Student: The target is DNA polymerase subunit beta from the TACK group, possibly just one domain of it: MLQKWRTYVKKIAKAFKKELPDAEIYIFGSVTEGREVGGSDVDILVVSNLLPSSNLERAKLKAKIEKDLKLPLYHPFEMHLANKEEAKHYLKHVKKLEKLNKTSAHS
The starting nanobody, numbered sequentially, is: QVQLQESGGGLVQAGGSLRLSCAASGYIFIIKMIGWYRQAPGKEREFVAAIRDDGSTGYADSVKGRFTISRDNAKNTVYLQMNSLKPEDTAVYYCAAASRYEIGVRYWGQGTQVTVSS

Predicted structure:
């Protein structure tokens, strides 16, 4: 299970990076704190200034990523999209952010 | 199908300026984002800057404050104004475009050489 969620996070990150080439990708929540349990969310933060400004267009982008990766409707991945200004909010309120290694996301 | 044609590359002294142009033709209404990547010898192609159809812009950290991307919709042309050029900016610069219907870059130009001498 843990190995499978990590694989999907890398795929999700690659898909977002293709769409938003300035993106920085982070994970957080119980997964990064070593407390993952069955049914826990995997929180993914995507930070990009190329992010569309409207909430509707952001929702369409998430749906496109989910469709292209064939994610099930009830997948455990919470995808948070923010520009750099909005991302400051996450930095204030999230105990620990783990940035994905860009070398690992290369391939 | 979309065609991208770069121009404006060349040799420039360090500290100088250069403006790259990318003219888009064909089914350009499908483009949601257009921008620039570059590739130096022995390095991977890297993102430089892009502009969305809504006017939002994004830049690589290495070029922020020195490079400016802009668009002239009447000419279907995207410009990269490169100021305060450094030898490490030496690369082949590629125009690149992403389609509304696919994830990622779908269209590439042929590239234009930028060489910054010390």
């Amino acid at each position: 299970m843990l190995q499978k969620w990590r694989t999907y996070v890398k795929k999700i990150a690659k898909a977002f990076k293709k769409e938003l080439p300035d993106a920085e990708i982070y994970i957080f929540g119980s997964v990064t704190e070593g407390r993952e349990v069955g049914g826990s969310d995997v929180d993914i933060l995507v930070v990009s200034n190329l992010l569309p400004s409207s909430n509707l267009e952001r929702a369409k982008l998430k749906a496109k990523i989910e469709k292209d990766l064939k994610l099930p409707l009830y997948h455990p991945f919470e995808m948070h999209l923010a520009n750099k200004e909005e991302a400051k909010h996450y930095l204030k309120h999230v105990k620990k952010l783990e940035k994905l290694n860009k070398t690992s996301a290369h391939s | 199908q979309v065609q991208l044609q770069e121009s404006g590359g060349g040799l420039v002294q360090a500290g100088g300026s250069l403006r790259l142009s990318c003219a888009a033709s064909g089914y350009i209404f499908i483009i949601k984002m257009i921008g620039w990547y570059r590739q130096a010898p022995g390095k991977e192609r890297e993102f430089v800057a892009a502009i969305r159809d809504d006017g939002s812009t994004g830049y690589a950290d290495s070029v922020k404050g020195r490079f400016t991307i802009s668009r002239d919709n009447a000419k279907n042309t995207v410009y990269l104004q490169m100021n305060s050029l450094k030898p490490e900016d030496t690369a082949v610069y590629y125009c690149a475009a992403a389609s509304r219907y696919e994830i990622g870059v779908r269209y590439w130009g042929q590239g234009t050489q930028v060489t910054v001498s010390s």

Tutor: Every structure and effect here comes from a computed prediction, with no experiment to confirm it.

Student: What happens with Ala50Pro and Arg100Ser together in the binder?

Tutor: The pair is predicted to diminish binding sharply. Ala50 in CDR2 rests against target Leu50, while Arg100 in CDR3 only grazes target Lys64. The variant has no reliable placement on the target. Proline may distort the backbone, but the two mutations cannot be judged separately.

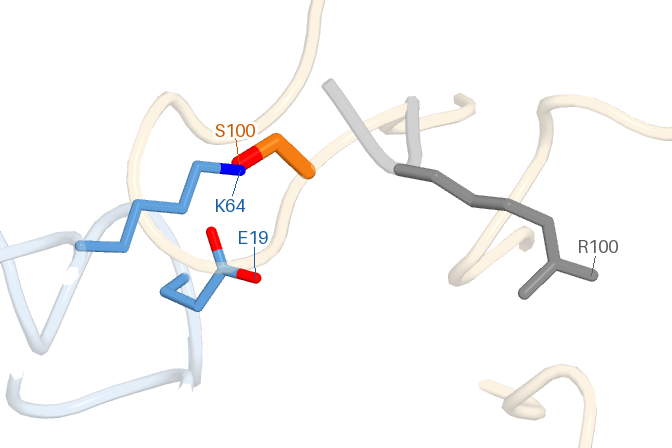
Arg100Ser near target Glu19 and Lys64, with the old side chain gray, the new one orange and target residues blue. These views use one predicted model apiece and draw its polar contacts as dashes; a bond that most other predictions lack is treated as absent in the text.

Student: And Gly58Ile, in CDR2?

Tutor: It is expected to hurt badly. Gly58 lies just within reach of target Asp22 and Leu50, and with isoleucine the binding mode becomes uncertain. There may be no room for a branched side chain.

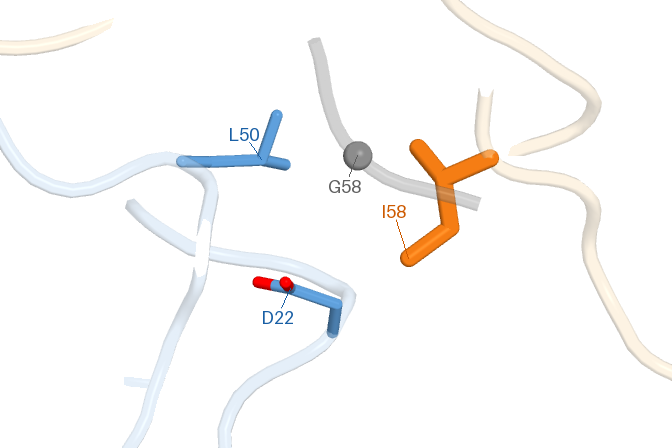
Gly58Ile with target Asp22 and Leu50.

Student: How does Arg52His fare?

Tutor: The calculation strongly disfavors it. Binder Arg52, also in CDR2, lies against target Leu50 and Pro52. Histidine gives no dependable complex, perhaps because its short ring cannot cover the same surface.

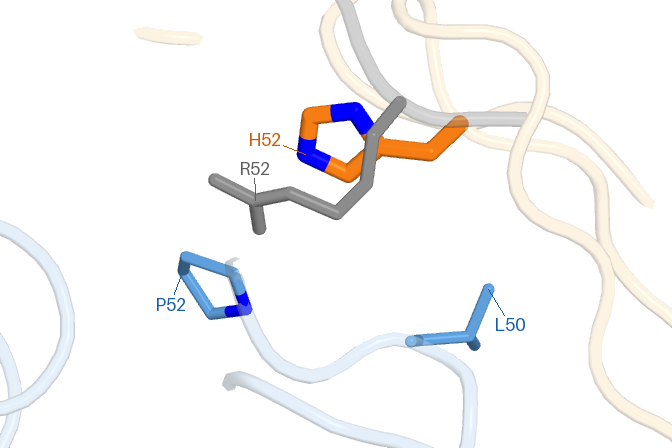
Arg52His with target Leu50 and Pro52.

Student: What about Arg52Gly with Gly58Ala?

Tutor: This variant is expected to be a much weaker binder, and its position on the target is unresolved. Glycine removes the side chain that meets target Leu50 and Pro52, while alanine adds a methyl near target Asp22 and Leu50. Either could be responsible.

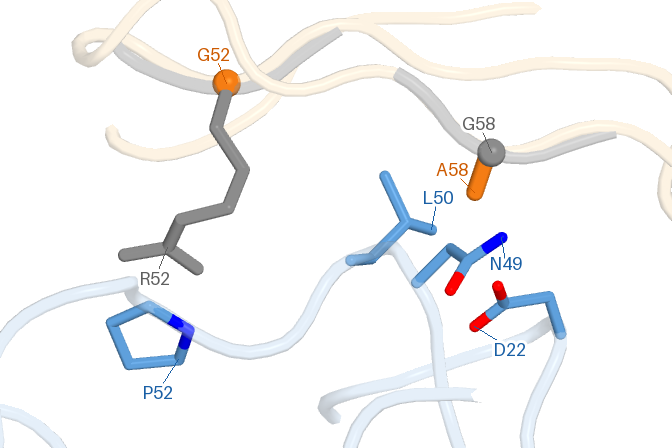
Arg52Gly and Gly58Ala with target Asp22, Asn49, Leu50 and Pro52.

Student: And Arg52Leu?

Tutor: It is predicted to be highly deleterious, again without a trustworthy fit. Leucine would seem to suit target Leu50 and Pro52, so I infer that arginine's length or polar tip matters as well as its hydrocarbon stem.

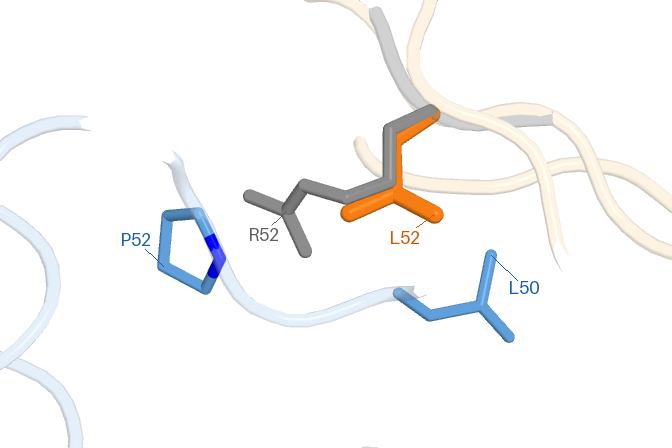
Arg52Leu with target Leu50 and Pro52.

Student: What does Arg52Lys do alongside Gly58Tyr?

Tutor: Together they are expected to hurt greatly, and no convincing arrangement emerges. Lysine retains the charge beside target Leu50 and Pro52, but tyrosine puts a large ring where glycine only brushed the target. Crowding is plausible, though this variant does not isolate it.

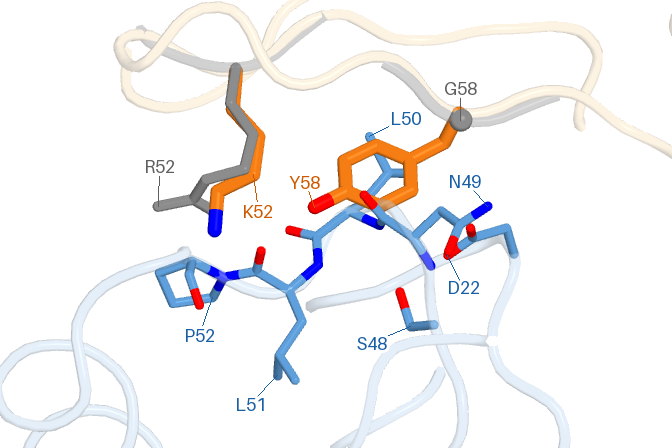
Arg52Lys and Gly58Tyr with target Asp22 and the stretch from Ser48 to Pro52.

Student: What about Tyr101Leu, in CDR3?

Tutor: It is predicted to boost binding and becomes the reference. Tyr101 only skims target Lys64, and leucine makes no lasting contact. Binder Glu102 loses a backbone hydrogen bond to that lysine, but binder Lys32 is no longer close to it either. Relief of repulsion between the two positive charges may explain the gain.

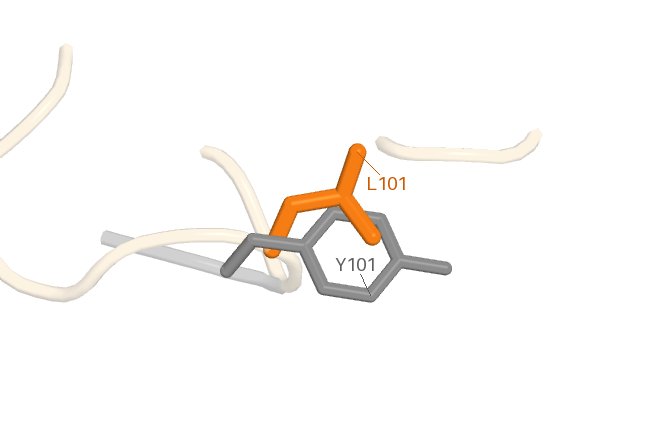
Tyr101Leu, with no target residue near enough to be drawn.

Student: And Val105Phe on that background?

Tutor: The calculation favors it, so it is carried forward. Val105 in CDR3 has no consistent contact, whereas phenylalanine reaches target Pro21. Aromatic rings stack well on proline, which probably adds useful buried surface.

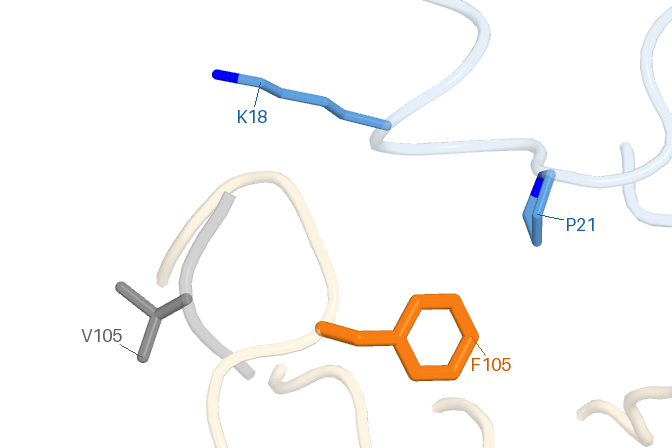
Val105Phe with target Lys18 and Pro21.

Student: How do Arg52Lys and Gly104Ile do together?

Tutor: They are predicted to diminish binding severely. In the reference, Arg52 hydrogen-bonds to the backbone of target Leu50 and lies against Leu50 and Pro52, while the backbone of Gly104 in CDR3 bonds to target Glu19. The variant cannot be placed with confidence, perhaps because both attachment points are disturbed.

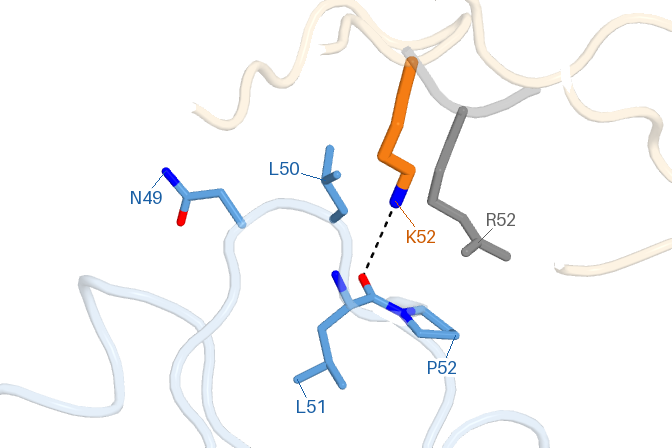
Arg52Lys with target Asn49, Leu50, Leu51 and Pro52.

Student: And Arg52Lys alone?

Tutor: It is expected to be a weaker binder than the reference. Lysine still leans on target Leu50, but its hydrogen bond goes to the backbone of Leu51 instead, and the Pro52 contact disappears. Charge alone apparently cannot replace arginine's broad, flat tip. The drop is milder than with the pair, suggesting that Gly104Ile adds its own cost.

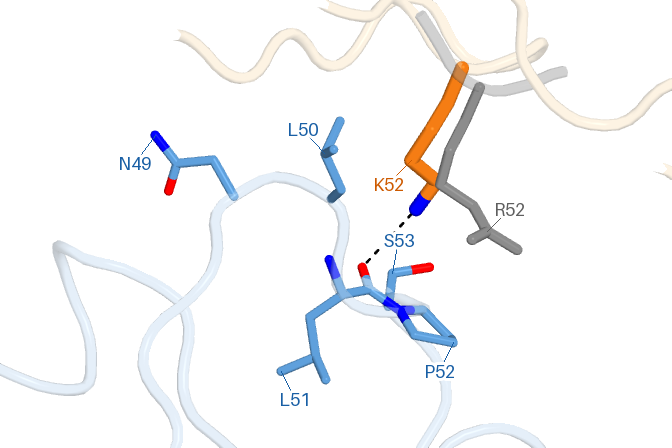
Arg52Lys with the target stretch from Asn49 to Ser53.

Student: What does Gly104Pro do?

Tutor: It is predicted to be deleterious. Proline touches target Lys18 and Glu19, but glycine's backbone hydrogen bond to Glu19 is gone. Binder Lys32 also loses its salt bridge to Glu19, and binder Ile103 comes off target Lys64. Proline has no backbone NH and restricts the loop, so glycine's bonding and flexibility may both matter.

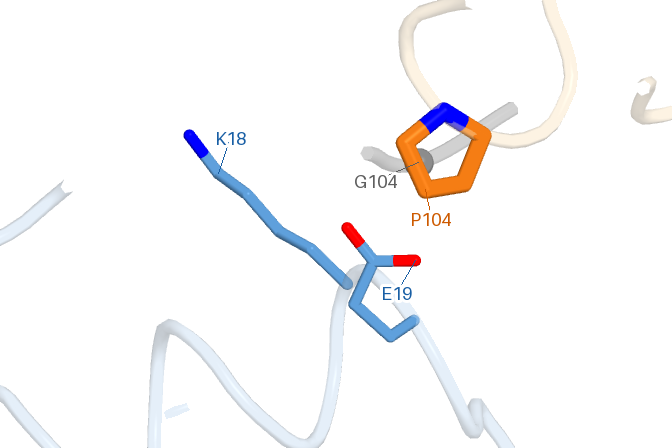
Gly104Pro with target Lys18 and Glu19.

Student: What about Thr57Ile, in CDR2?

Tutor: It is expected to help, and we keep it. Both side chains make only glancing contact with target Asn49 and Leu50, so the benefit looks indirect. Binder Phe47 gains contact with target Leu50, Arg52 with target Leu51, and binder Asp54 bonds to the backbone of target Ser53. Isoleucine may settle CDR2 more snugly against that loop.

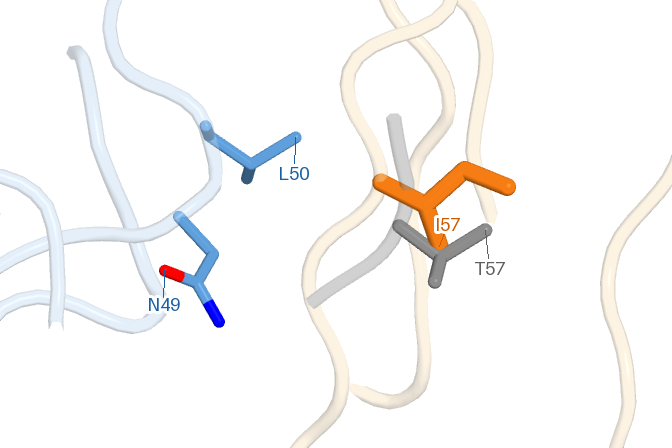
Thr57Ile with target Asn49 and Leu50.

Student: And Ser99Val with Leu101Glu, both in CDR3?

Tutor: The combination is predicted to be beneficial and becomes the reference. Neither serine nor valine at 99 holds a contact. Glu101 gains a backbone hydrogen bond to target Lys64 that leucine lacked, while binder Ile103 leaves target Lys18. A negative charge may suit the nearby lysine, but no salt bridge appears, and neither mutation can take sole credit.

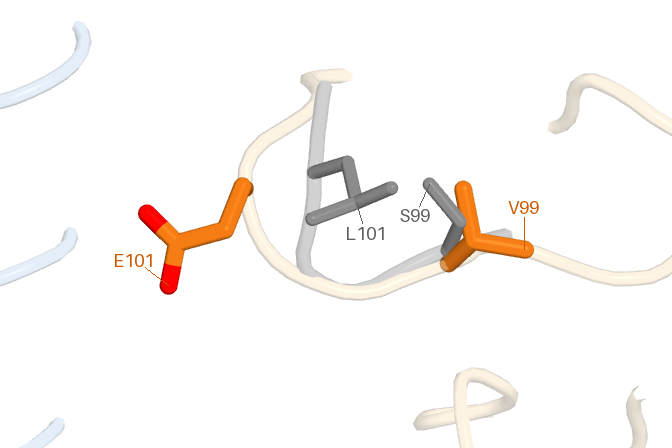
Leu101Glu and Ser99Val, with no target residue near enough to be drawn.

Student: How does Ile103Val fare?

Tutor: The calculation disfavors it. Ile103 in CDR3 nestles against target Glu19, Lys64 and Ile65, whereas valine meets only Lys18. Binder Met33 loses contact with target Glu19, binder Tyr37 leaves target Pro21, and a salt bridge that Arg52 now makes to Glu19 breaks. Isoleucine's extra carbon seems to help seat the wider interface.

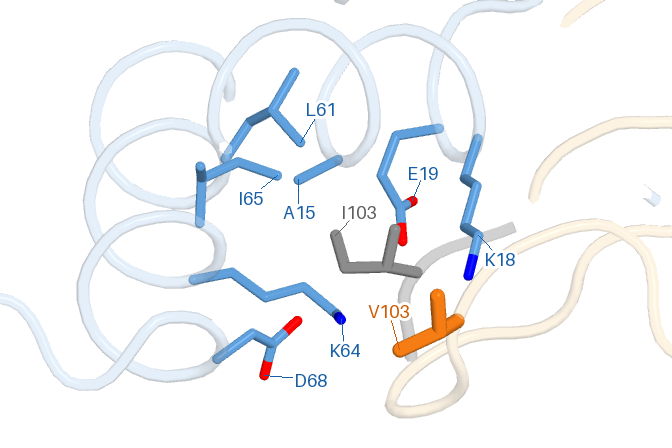
Ile103Val with target Ala15, Lys18, Glu19, Leu61, Lys64, Ile65 and Asp68.

Student: And Arg106Ser?

Tutor: It is predicted to be neutral, so the reference keeps arginine. Neither residue at this CDR3 position engages the target steadily. Binder Ile103 loses its contact with target Ile65, with no evident cost.

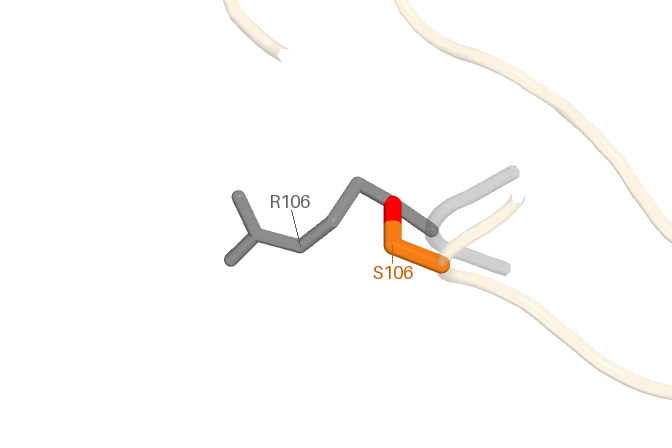
Arg106Ser, with no target residue near enough to be drawn.

Student: What about Lys32Tyr, in CDR1?

Tutor: This variant is expected to be a far weaker binder. Tyrosine replaces the salt bridge to target Glu19 with a hydrogen bond. Arg52 loses its bridge too, Met33 leaves Glu19, and Tyr37 leaves target Pro21. Binder Glu102 gains a backbone bond to target Lys64, and Ile103 reaches target Lys18 and Asp68, but these do not compensate. Charge pairing at Glu19 appears central.

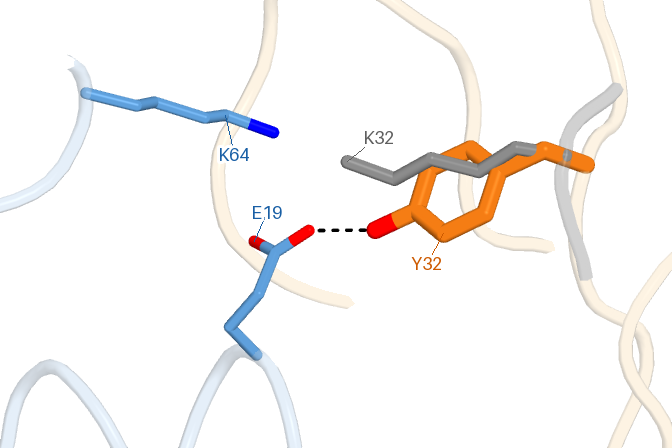
Lys32Tyr with target Glu19 and Lys64.

Student: What does Arg52Lys do in the current reference?

Tutor: It is predicted to diminish binding greatly. Lysine bonds to the backbones of target Leu50 and Leu51 and rests on Leu50, but gives up arginine's salt bridge to Glu19 and its packing against Leu51 and Pro52. Binder Met33, Phe47 and Asp54 lose their links to target Glu19, Leu50 and the Ser53 backbone respectively, though Ile103 gains target Leu61. The penalty may be larger than for the earlier lone Arg52Lys because arginine now does more.

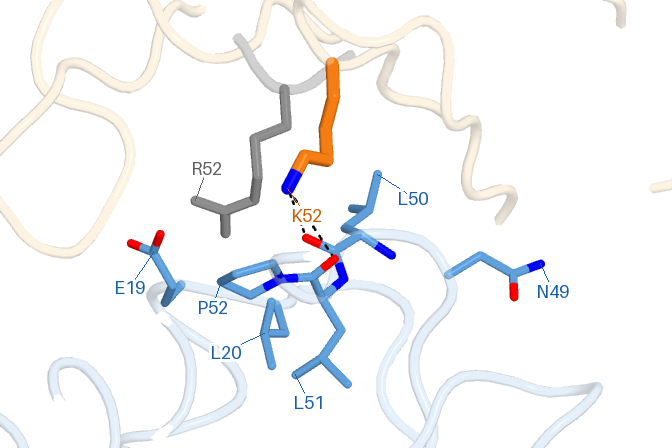
Arg52Lys with target Glu19, Leu20 and the stretch from Asn49 to Pro52.

Student: Which design is best overall?

Tutor: The one carrying Thr57Ile, Ser99Val, Tyr101Glu (by way of leucine) and Val105Phe. It has a confidently modelled interface and is expected to be a much stronger binder than the start: QVQLQESGGGLVQAGGSLRLSCAASGYIFIIKMIGWYRQAPGKEREFVAAIRDDGSIGYADSVKGRFTISRDNAKNTVYLQMNSLKPEDTAVYYCAAAVREEIGFRYWGQGTQVTVSS

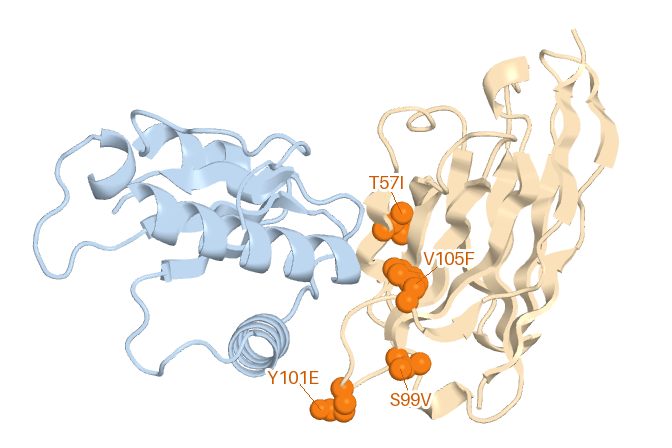
The final complex, with the target pale blue, the binder pale orange and side chains that differ from the start as orange spheres.

Student: So what does this target want from a binder?

Tutor: The predictions favor surrounding target Glu19 with positive charges from binder Lys32 and Arg52 and a backbone hydrogen bond from Gly104. Arginine at 52 also grips the target's Leu50 to Pro52 loop, alongside hydrophobic contacts from Met33, Phe47 and Ala50 and hydrogen bonds from Asp54 and Ser56. Isoleucine at 57 seems to support that arrangement.

Target Pro21 is best covered by aromatic rings, with Phe105 joining Tyr37 and Phe47. The helix bearing target Lys64 and Ile65 favors isoleucine over valine at binder position 103, with Glu101 bonding through the backbone nearby.

The calculations argue against replacing Arg52, even with lysine, swapping Lys32 for tyrosine, or putting bulky or rigid residues in place of Gly58 and Gly104. Proline at 50 is suspect, though it appears only in a pair, and a positive charge close to target Lys64 is probably best avoided.